# Mutating a minibinder against a peptidase S24/S26A/S26B/S26C domain-containing protein

Target sequence: MPVGLGVVVVRGRSMEPTLHTGDRMLVLRGAPPRLGRLAIVRLPDDDSGNPRPLAIKRVTMRDPSDRRRYWVESDNQSALGVADSWTHGIGSLAREQIRAIVLFRIPHRVRIPGPRRGRPDLG

Starting binder: MGEFSRATVTIEDDEGPLRFVIYVRAVGGRTEAEFKLLTPPDLSAESRAFYERVQRELRRALA

Folding the sequences together gives this model.
Amino acid sequence: MPVGLGVVVVRGRSMEPTLHTGDRMLVLRGAPPRLGRLAIVRLPDDDSGNPRPLAIKRVTMRDPSDRRRYWVESDNQSALGVADSWTHGIGSLAREQIRAIVLFRIPHRVRIPGPRRGRPDLG
Amino acid sequence: MGEFSRATVTIEDDEGPLRFVIYVRAVGGRTEAEFKLLTPPDLSAESRAFYERVQRELRRALA
Repeated sequence: MPVGLGVVVVRGRSMEPTLHTGDRMLVLRGAPPRLGRLAIVRLPDDDSGNPRPLAIKRVTMRDPSDRRRYWVESDNQSALGVADSWTHGIGSLAREQIRAIVLFRIPHRVRIPGPRRGRPDLG
Repeated sequence: MGEFSRATVTIEDDEGPLRFVIYVRAVGGRTEAEFKLLTPPDLSAESRAFYERVQRELRRALA
């Protein structure tokens, strides 16, 4: 997965009180997940076979049975419809399901236009 | 040879905007980051602290 910066906007309440709908975050694709850090993840399809939207979760531990996999959790366990590694049918995620790590929440006074890619020879 | 990605960051401040660029690229299986300040170095304490925090957080993510 190529490395790259991105900006994502929070939707939903699954990461309250850490993040709220409308918060903007700078993210880094292609970096390895770290324990305790927020990440953008692709969860398995739901029980009806429908794809879940990309989600923000906290990487909390490596799977004890397979240290190449990561356990992910929502910060808001009170929200209805929250899905994470504790959800039946999900469990730990493969590295490839962790699409980006969150670097920081972008304060209101800060503007980051969409990050751009350069050509390899412009480095 | 790896691709690079860049983001230009502007911080609005009563003393004028702080601007800097973040460059990241994959090099030999590692990811490297560089930072370039575009505004004069006479920054408010708040804006300087944010710039330093971004550097710290990105370097930690790449370590």

All structures and binding changes described here are computed predictions, not measurements.

## Mutant 1

How would you describe the impact of F4W/L58T on binding?

Prediction: Positive, most likely, so this mutant replaces the starting binder as the current lead. In the binder's opening loop, F4 only grazes the target, whereas W4 packs against target R119 and makes a backbone hydrogen bond with G118. In the helix, the smaller T58 loses leucine's packing on target L103. The loop's gain may outweigh that loss, but neither mutation is tested alone.

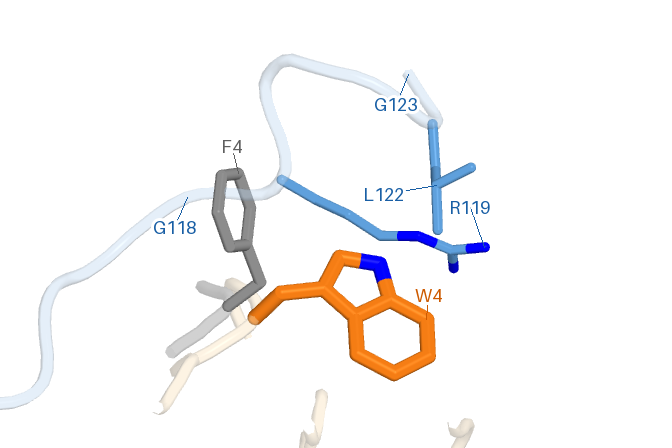
F4W, with the old side chain gray, the new one orange, and target G118, R119, L122 and G123 blue. Throughout, dashed lines are the polar contacts of just the one model drawn; the text counts only contacts that most of the models share.

## Mutant 2

Statement: Y23Q would impair recognition of the target. True?

Prediction: True, recognition is expected to suffer. Y23, on the binder's second strand, rests against target R119, while glutamine only brushes P120. An aromatic ring probably gives the arginine a better surface to lie on.

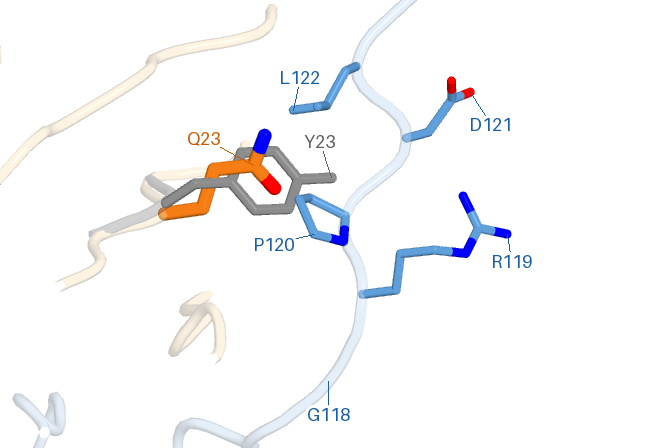
Y23Q beside target residues G118 to L122.

## Mutant 3

Does the R60E mutant still hold onto the target as well as before?

Prediction: Yes, and even better in the model, making it the current lead. R60 puts a positive charge on the binder's helix near target R34 and R37. Glutamate forms a salt bridge with R37 and a backbone hydrogen bond to R34, plausibly turning repulsion into attraction.

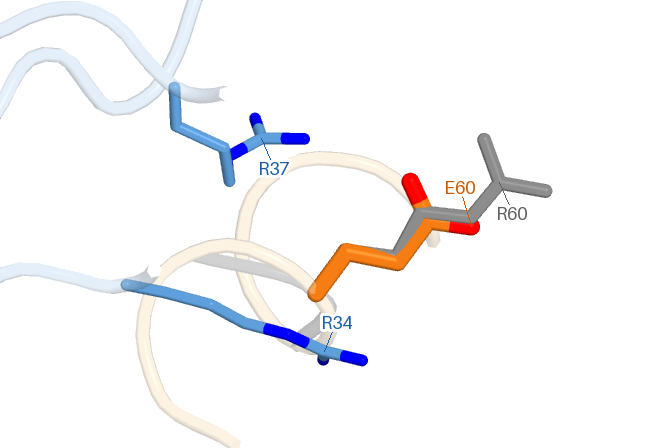
R60E with target R34 and R37.

## Mutant 4

What happens to affinity when Y23Q is introduced into this new lead?

Prediction: Computed affinity falls. Here the tyrosine both packs against target R119 and hydrogen-bonds to D121, while glutamine finds no lasting partner. Y23 stays.

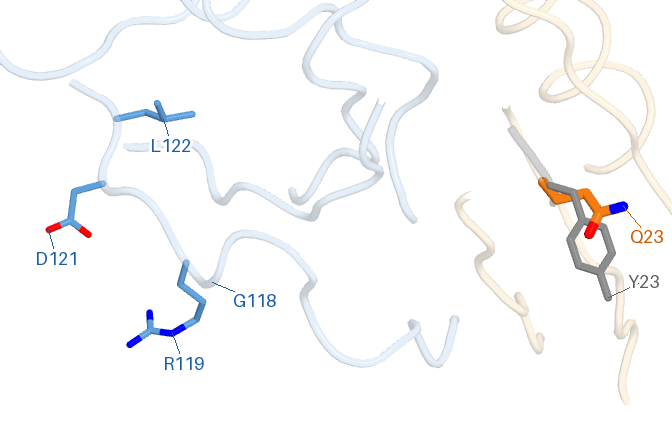
Y23Q with target G118, R119, D121 and L122.

## Mutant 5

How would you describe the impact of T10D on binding?

Prediction: Strongly negative, most likely. This position on the binder's first strand keeps its backbone hydrogen bond with target R111 but stops packing against it, and no salt bridge forms. Aspartate suits strands less well than β-branched threonine does, which may explain the cost.

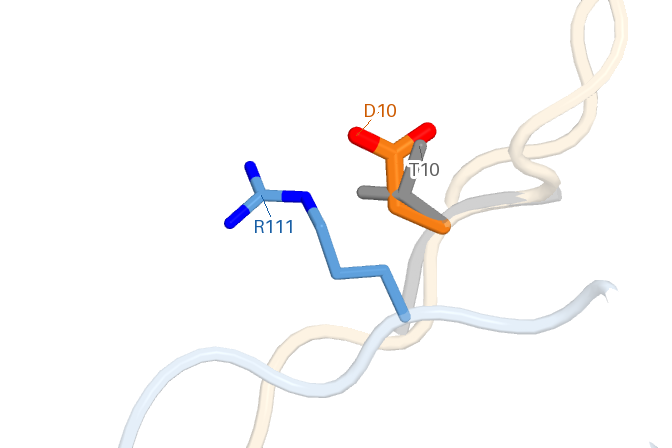
T10D beside target R111.

## Mutant 6

Statement: E12P/T58S would impair recognition of the target. True?

Prediction: True, modelled recognition is severely impaired. Binder loop residue 12 goes from skimming target R109 and R111 to packing on R109. S58, like threonine, hardly reaches target L103 and F104, and neighbouring binder E57 loses its packing on F104. These modest changes do not explain so large a drop, though proline may constrain the loop unfavorably.

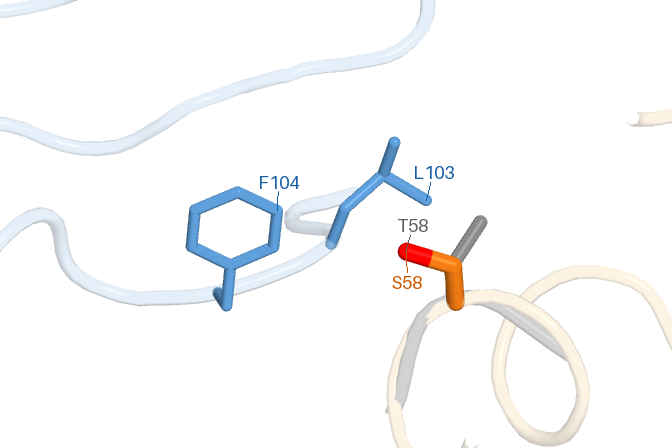
T58S near target L103 and F104.

## Mutant 7

Does the E57D mutant still hold onto the target as well as before?

Prediction: Yes, about as well in the model. The shorter helix side chain no longer packs against target F104, but the backbone hydrogen bond to target R37 survives, suggesting that this packing matters little. The current lead keeps E57.

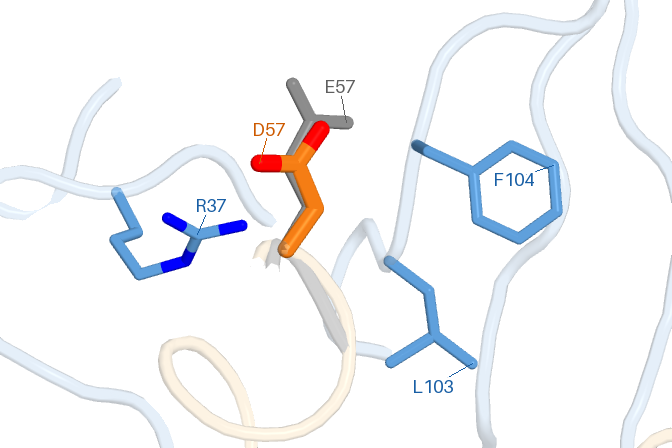
E57D with target R37, L103 and F104.

## Mutant 8

What happens to affinity when T8Y/V9T is introduced into the binder?

Prediction: Computed affinity falls sharply, and the binder shifts on the target. On the first strand, T8 lightly touches target residues 111 to 113, while Y8 makes no stable contact. V9 packs against target I112, but T9 meets L5 instead. Putting a hydroxyl into a hydrophobic contact may unsettle the strand, although the bulky tyrosine could also contribute.

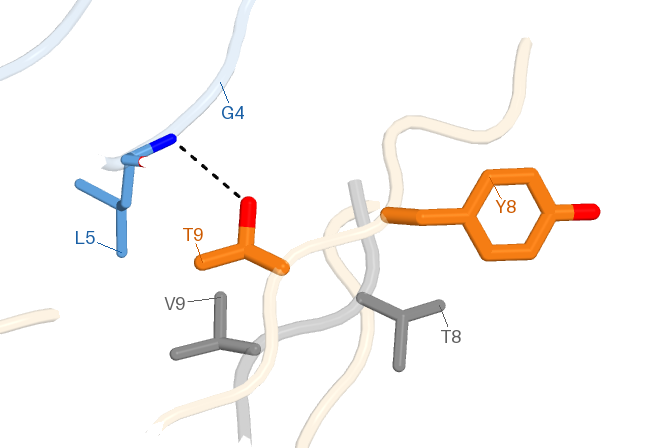
T8Y/V9T near target G4 and L5, with the old binder laid onto the new pose.

## Mutant 9

How would you describe the impact of T10V/E12A on binding?

Prediction: Negligible, most likely, and the current lead stands. Binder residue 12 remains at the fringe of target R109 and R111. Like aspartate earlier, V10 keeps the backbone bond with target R111 and loses the packing. Its better showing suggests that a strand-favoring shape matters more here than that packing.

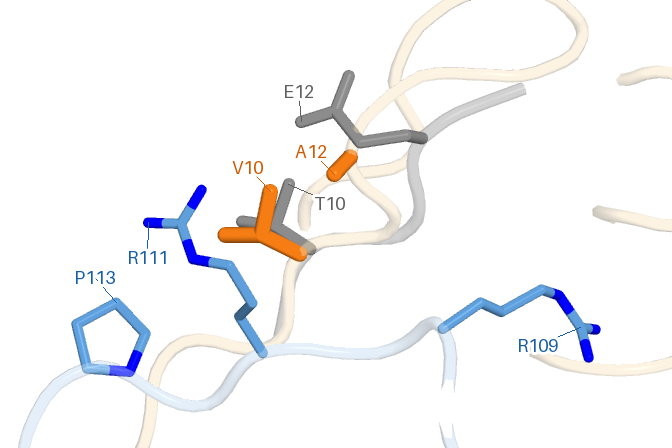
T10V/E12A with target R109, R111 and P113.

## Mutant 10

Statement: K36Q would impair recognition of the target. True?

Prediction: Not true; recognition is expected to improve, and this becomes the current lead. K36, on the binder's third strand, only grazes target D121, and glutamine has no persistent target contact. The contacts do not explain the gain.

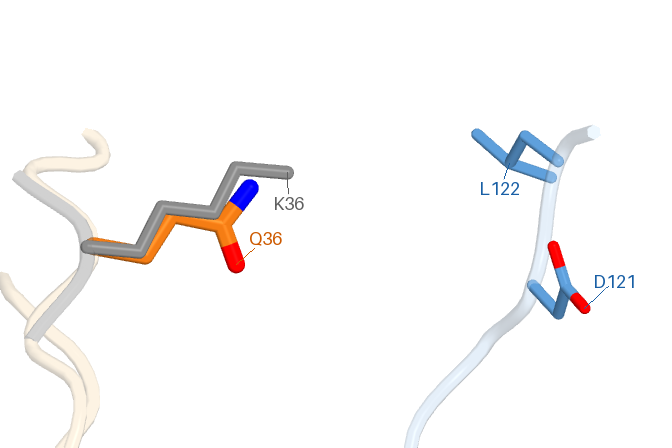
K36Q near target D121 and L122.

## Mutant 11

Does the I11W mutant still hold onto the target as well as before?

Prediction: Yes, the modelled hold is much the same. Both side chains pack from the first strand against target R109 and V110, so there seems to be room for a large ring but no reward for size alone. The mutation is not kept.

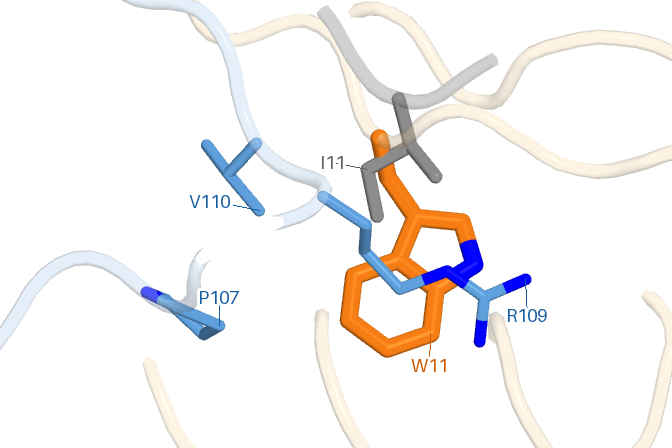
I11W with target P107, R109 and V110.

## Mutant 12

What happens to affinity when S5D/R6E is introduced into the binder?

Prediction: Computed affinity falls steeply. On the first strand, E6 removes a like-charge pairing with target R116 and keeps the backbone bond. D5, however, trades serine's packing on target G4 and L5 for contact with R117, and binder Y23 and E34 both lose their hold on target R119. These rearrangements may outweigh any benefit from adding acids near arginines.

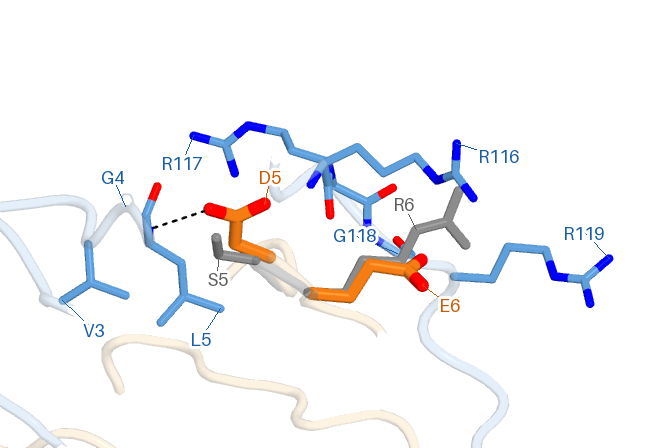
S5D/R6E with target V3 to L5 and R116 to R119.

## Mutant 13

How would you describe the impact of I11M/R25F on binding?

Prediction: Negligible, most likely. M11 preserves the packing against target R109 and V110, as another hydrophobic residue might be expected to. On the second strand, F25 only brushes target V3, as arginine does. Neither mutation is carried forward.

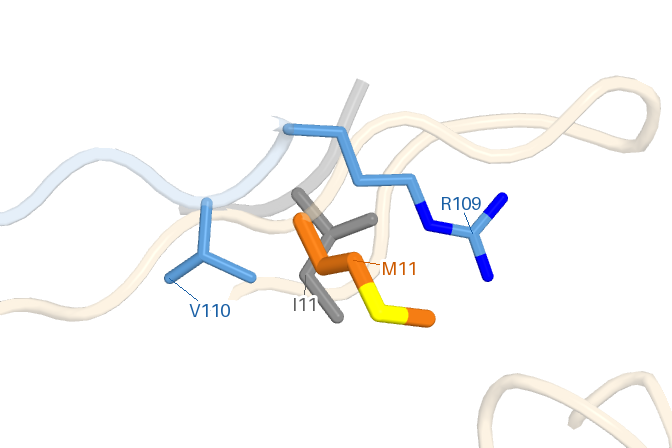
I11M beside target R109 and V110.

## Mutant 14

Statement: E34Y/E60M would impair recognition of the target. True?

Prediction: True, modelled recognition weakens. On the third strand, Y34 exchanges a salt bridge with target R119 for packing on P120. In the helix, M60 gives up the bridge to target R37. Losing these charge pairs is a plausible cause, though their shares cannot be separated.

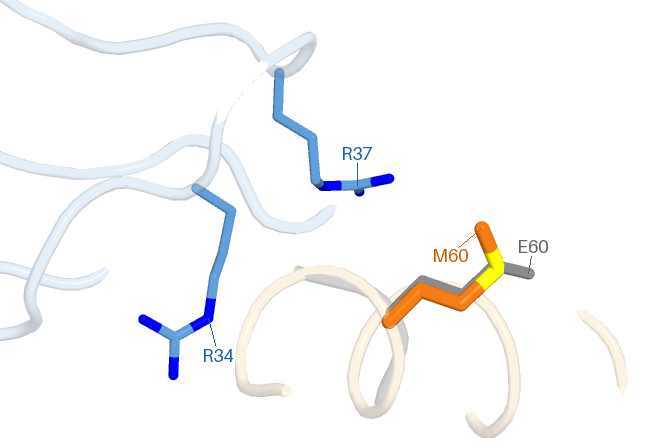
E60M near target R34 and R37.

## Mutant 15

Does the I11F/E34D mutant still hold onto the target as well as before?

Prediction: Yes, and it is expected to hold better, so it becomes the current lead. F11 retains the packing against target R109 and V110, and D34 retains the salt bridge with target R119. Binder E12 gains a backbone hydrogen bond with target R109, and binder W4 adds packing on G118. Similar chemistry in new shapes may fit better, but neither mutation can take sole credit.

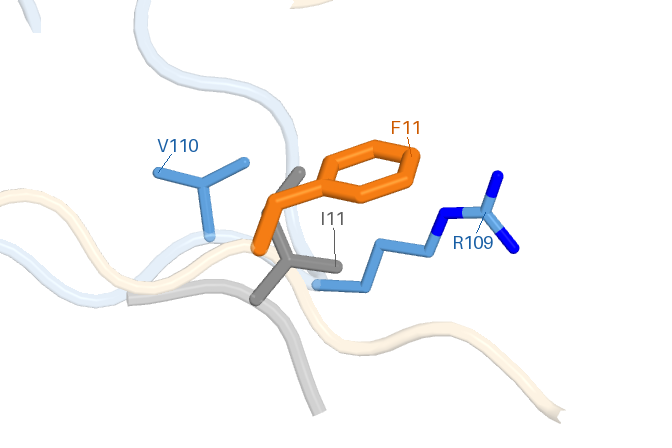
I11F beside target R109 and V110.

## Mutant 16

What happens to affinity when F50S is introduced into the binder?

Prediction: Computed affinity drops heavily. F50 reaches from the helix onto target P107 and V110, whereas serine only skims R109. Binder E46 also loses its salt bridge with target R109. A small polar side chain probably leaves this nonpolar patch uncovered.

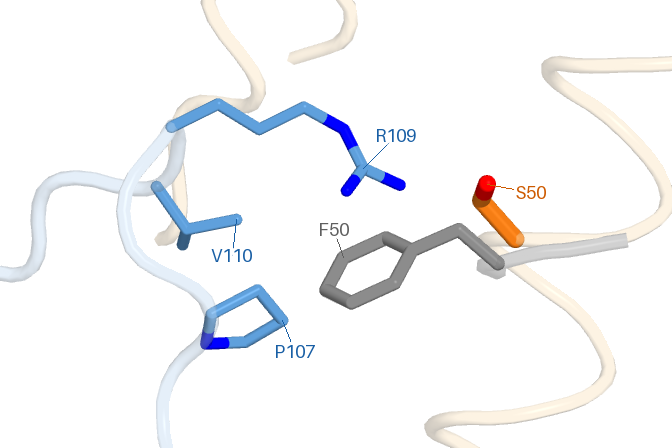
F50S with target P107, R109 and V110.

## Mutant 17

How would you describe the impact of A7V/E60W on binding?

Prediction: Strongly negative, most likely. First-strand A7 sits against target P115, while valine meets L5 and I112 instead, and binder residues 4 to 6 lose contacts. W60 packs against target R37 but cannot form glutamate's salt bridge. Crowding along the strand, the lost charge, or both may be responsible.

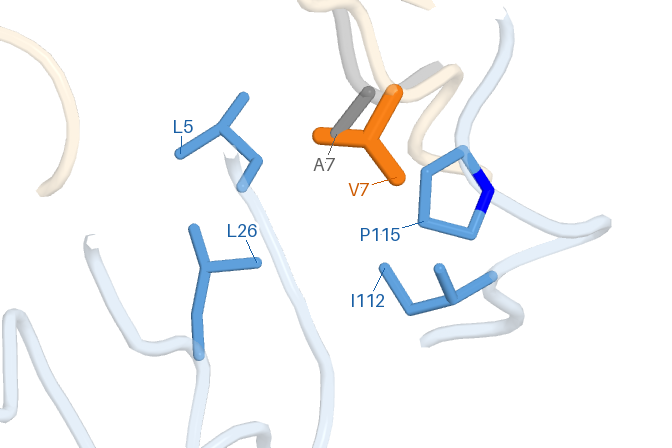
A7V among target L5, L26, I112 and P115.

## Mutant 18

Statement: R25L would impair recognition of the target. True?

Prediction: True, recognition is expected to decline, so R25 stays. Leucine loses a glancing contact with target V3, and binder R6 loses packing on target R116 and hydrogen bonds to R117 and G118. Since phenylalanine is tolerated here alongside I11M, lost charge alone is an unconvincing explanation, and the effect may be indirect.

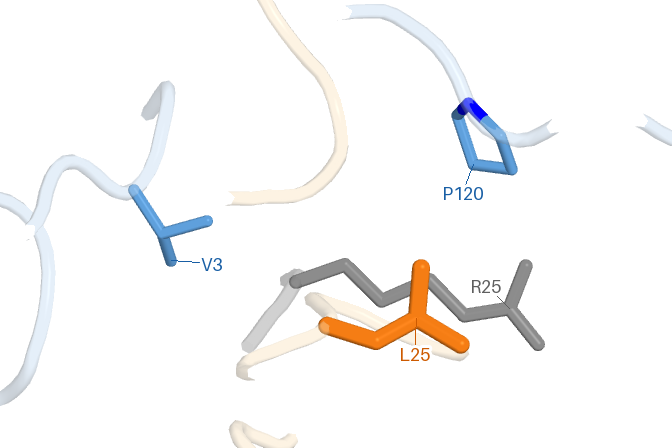
R25L with target V3 and P120.

## What this target wants from a binder

The best design overall is mutant 15, which carries F4W/I11F/E34D/K36Q/L58T/R60E and is predicted to bind far better than the starting binder.

Final sequence: MGEWSRATVTFEDDEGPLRFVIYVRAVGGRTEADFQLLTPPDLSAESRAFYERVQRETREALA

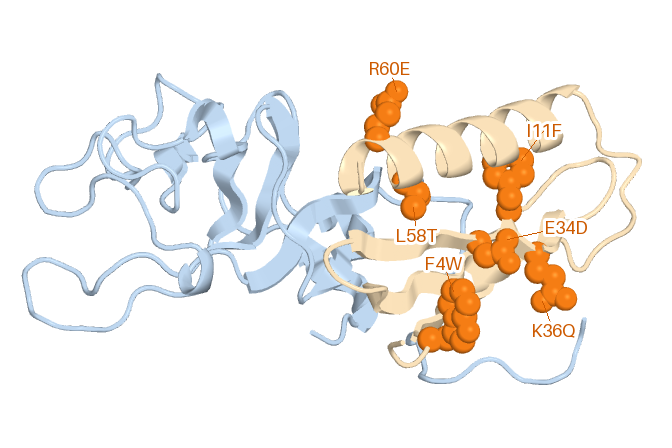
The final complex, with the target pale blue, the binder pale orange, and side chains that differ from the start as orange spheres.

The predictions favor a binder whose opening loop and first strand run along target residues 109 to 119, with backbone hydrogen bonds from binder positions 4, 6, 10 and 12. The best version has tryptophan at 4, small residues at 5 and 7, and valine at 9. Position 10 appears to prefer a β-branched residue, while 11 accepts several hydrophobic ones.

They also favor aromatic rings at binder 23, against target R119, and binder 50, against target P107 and V110. Acids suit binder 34 and 60, where they pair with target R119 and R37, and glutamine is preferred to lysine at binder 36.

The predictions argue against removing those rings or salt bridges, and against adding acids to the first strand simply because the target is rich in arginine. T8Y/V9T, E12P/T58S and A7V/E60W are also best avoided, although the evidence applies to each as a pair.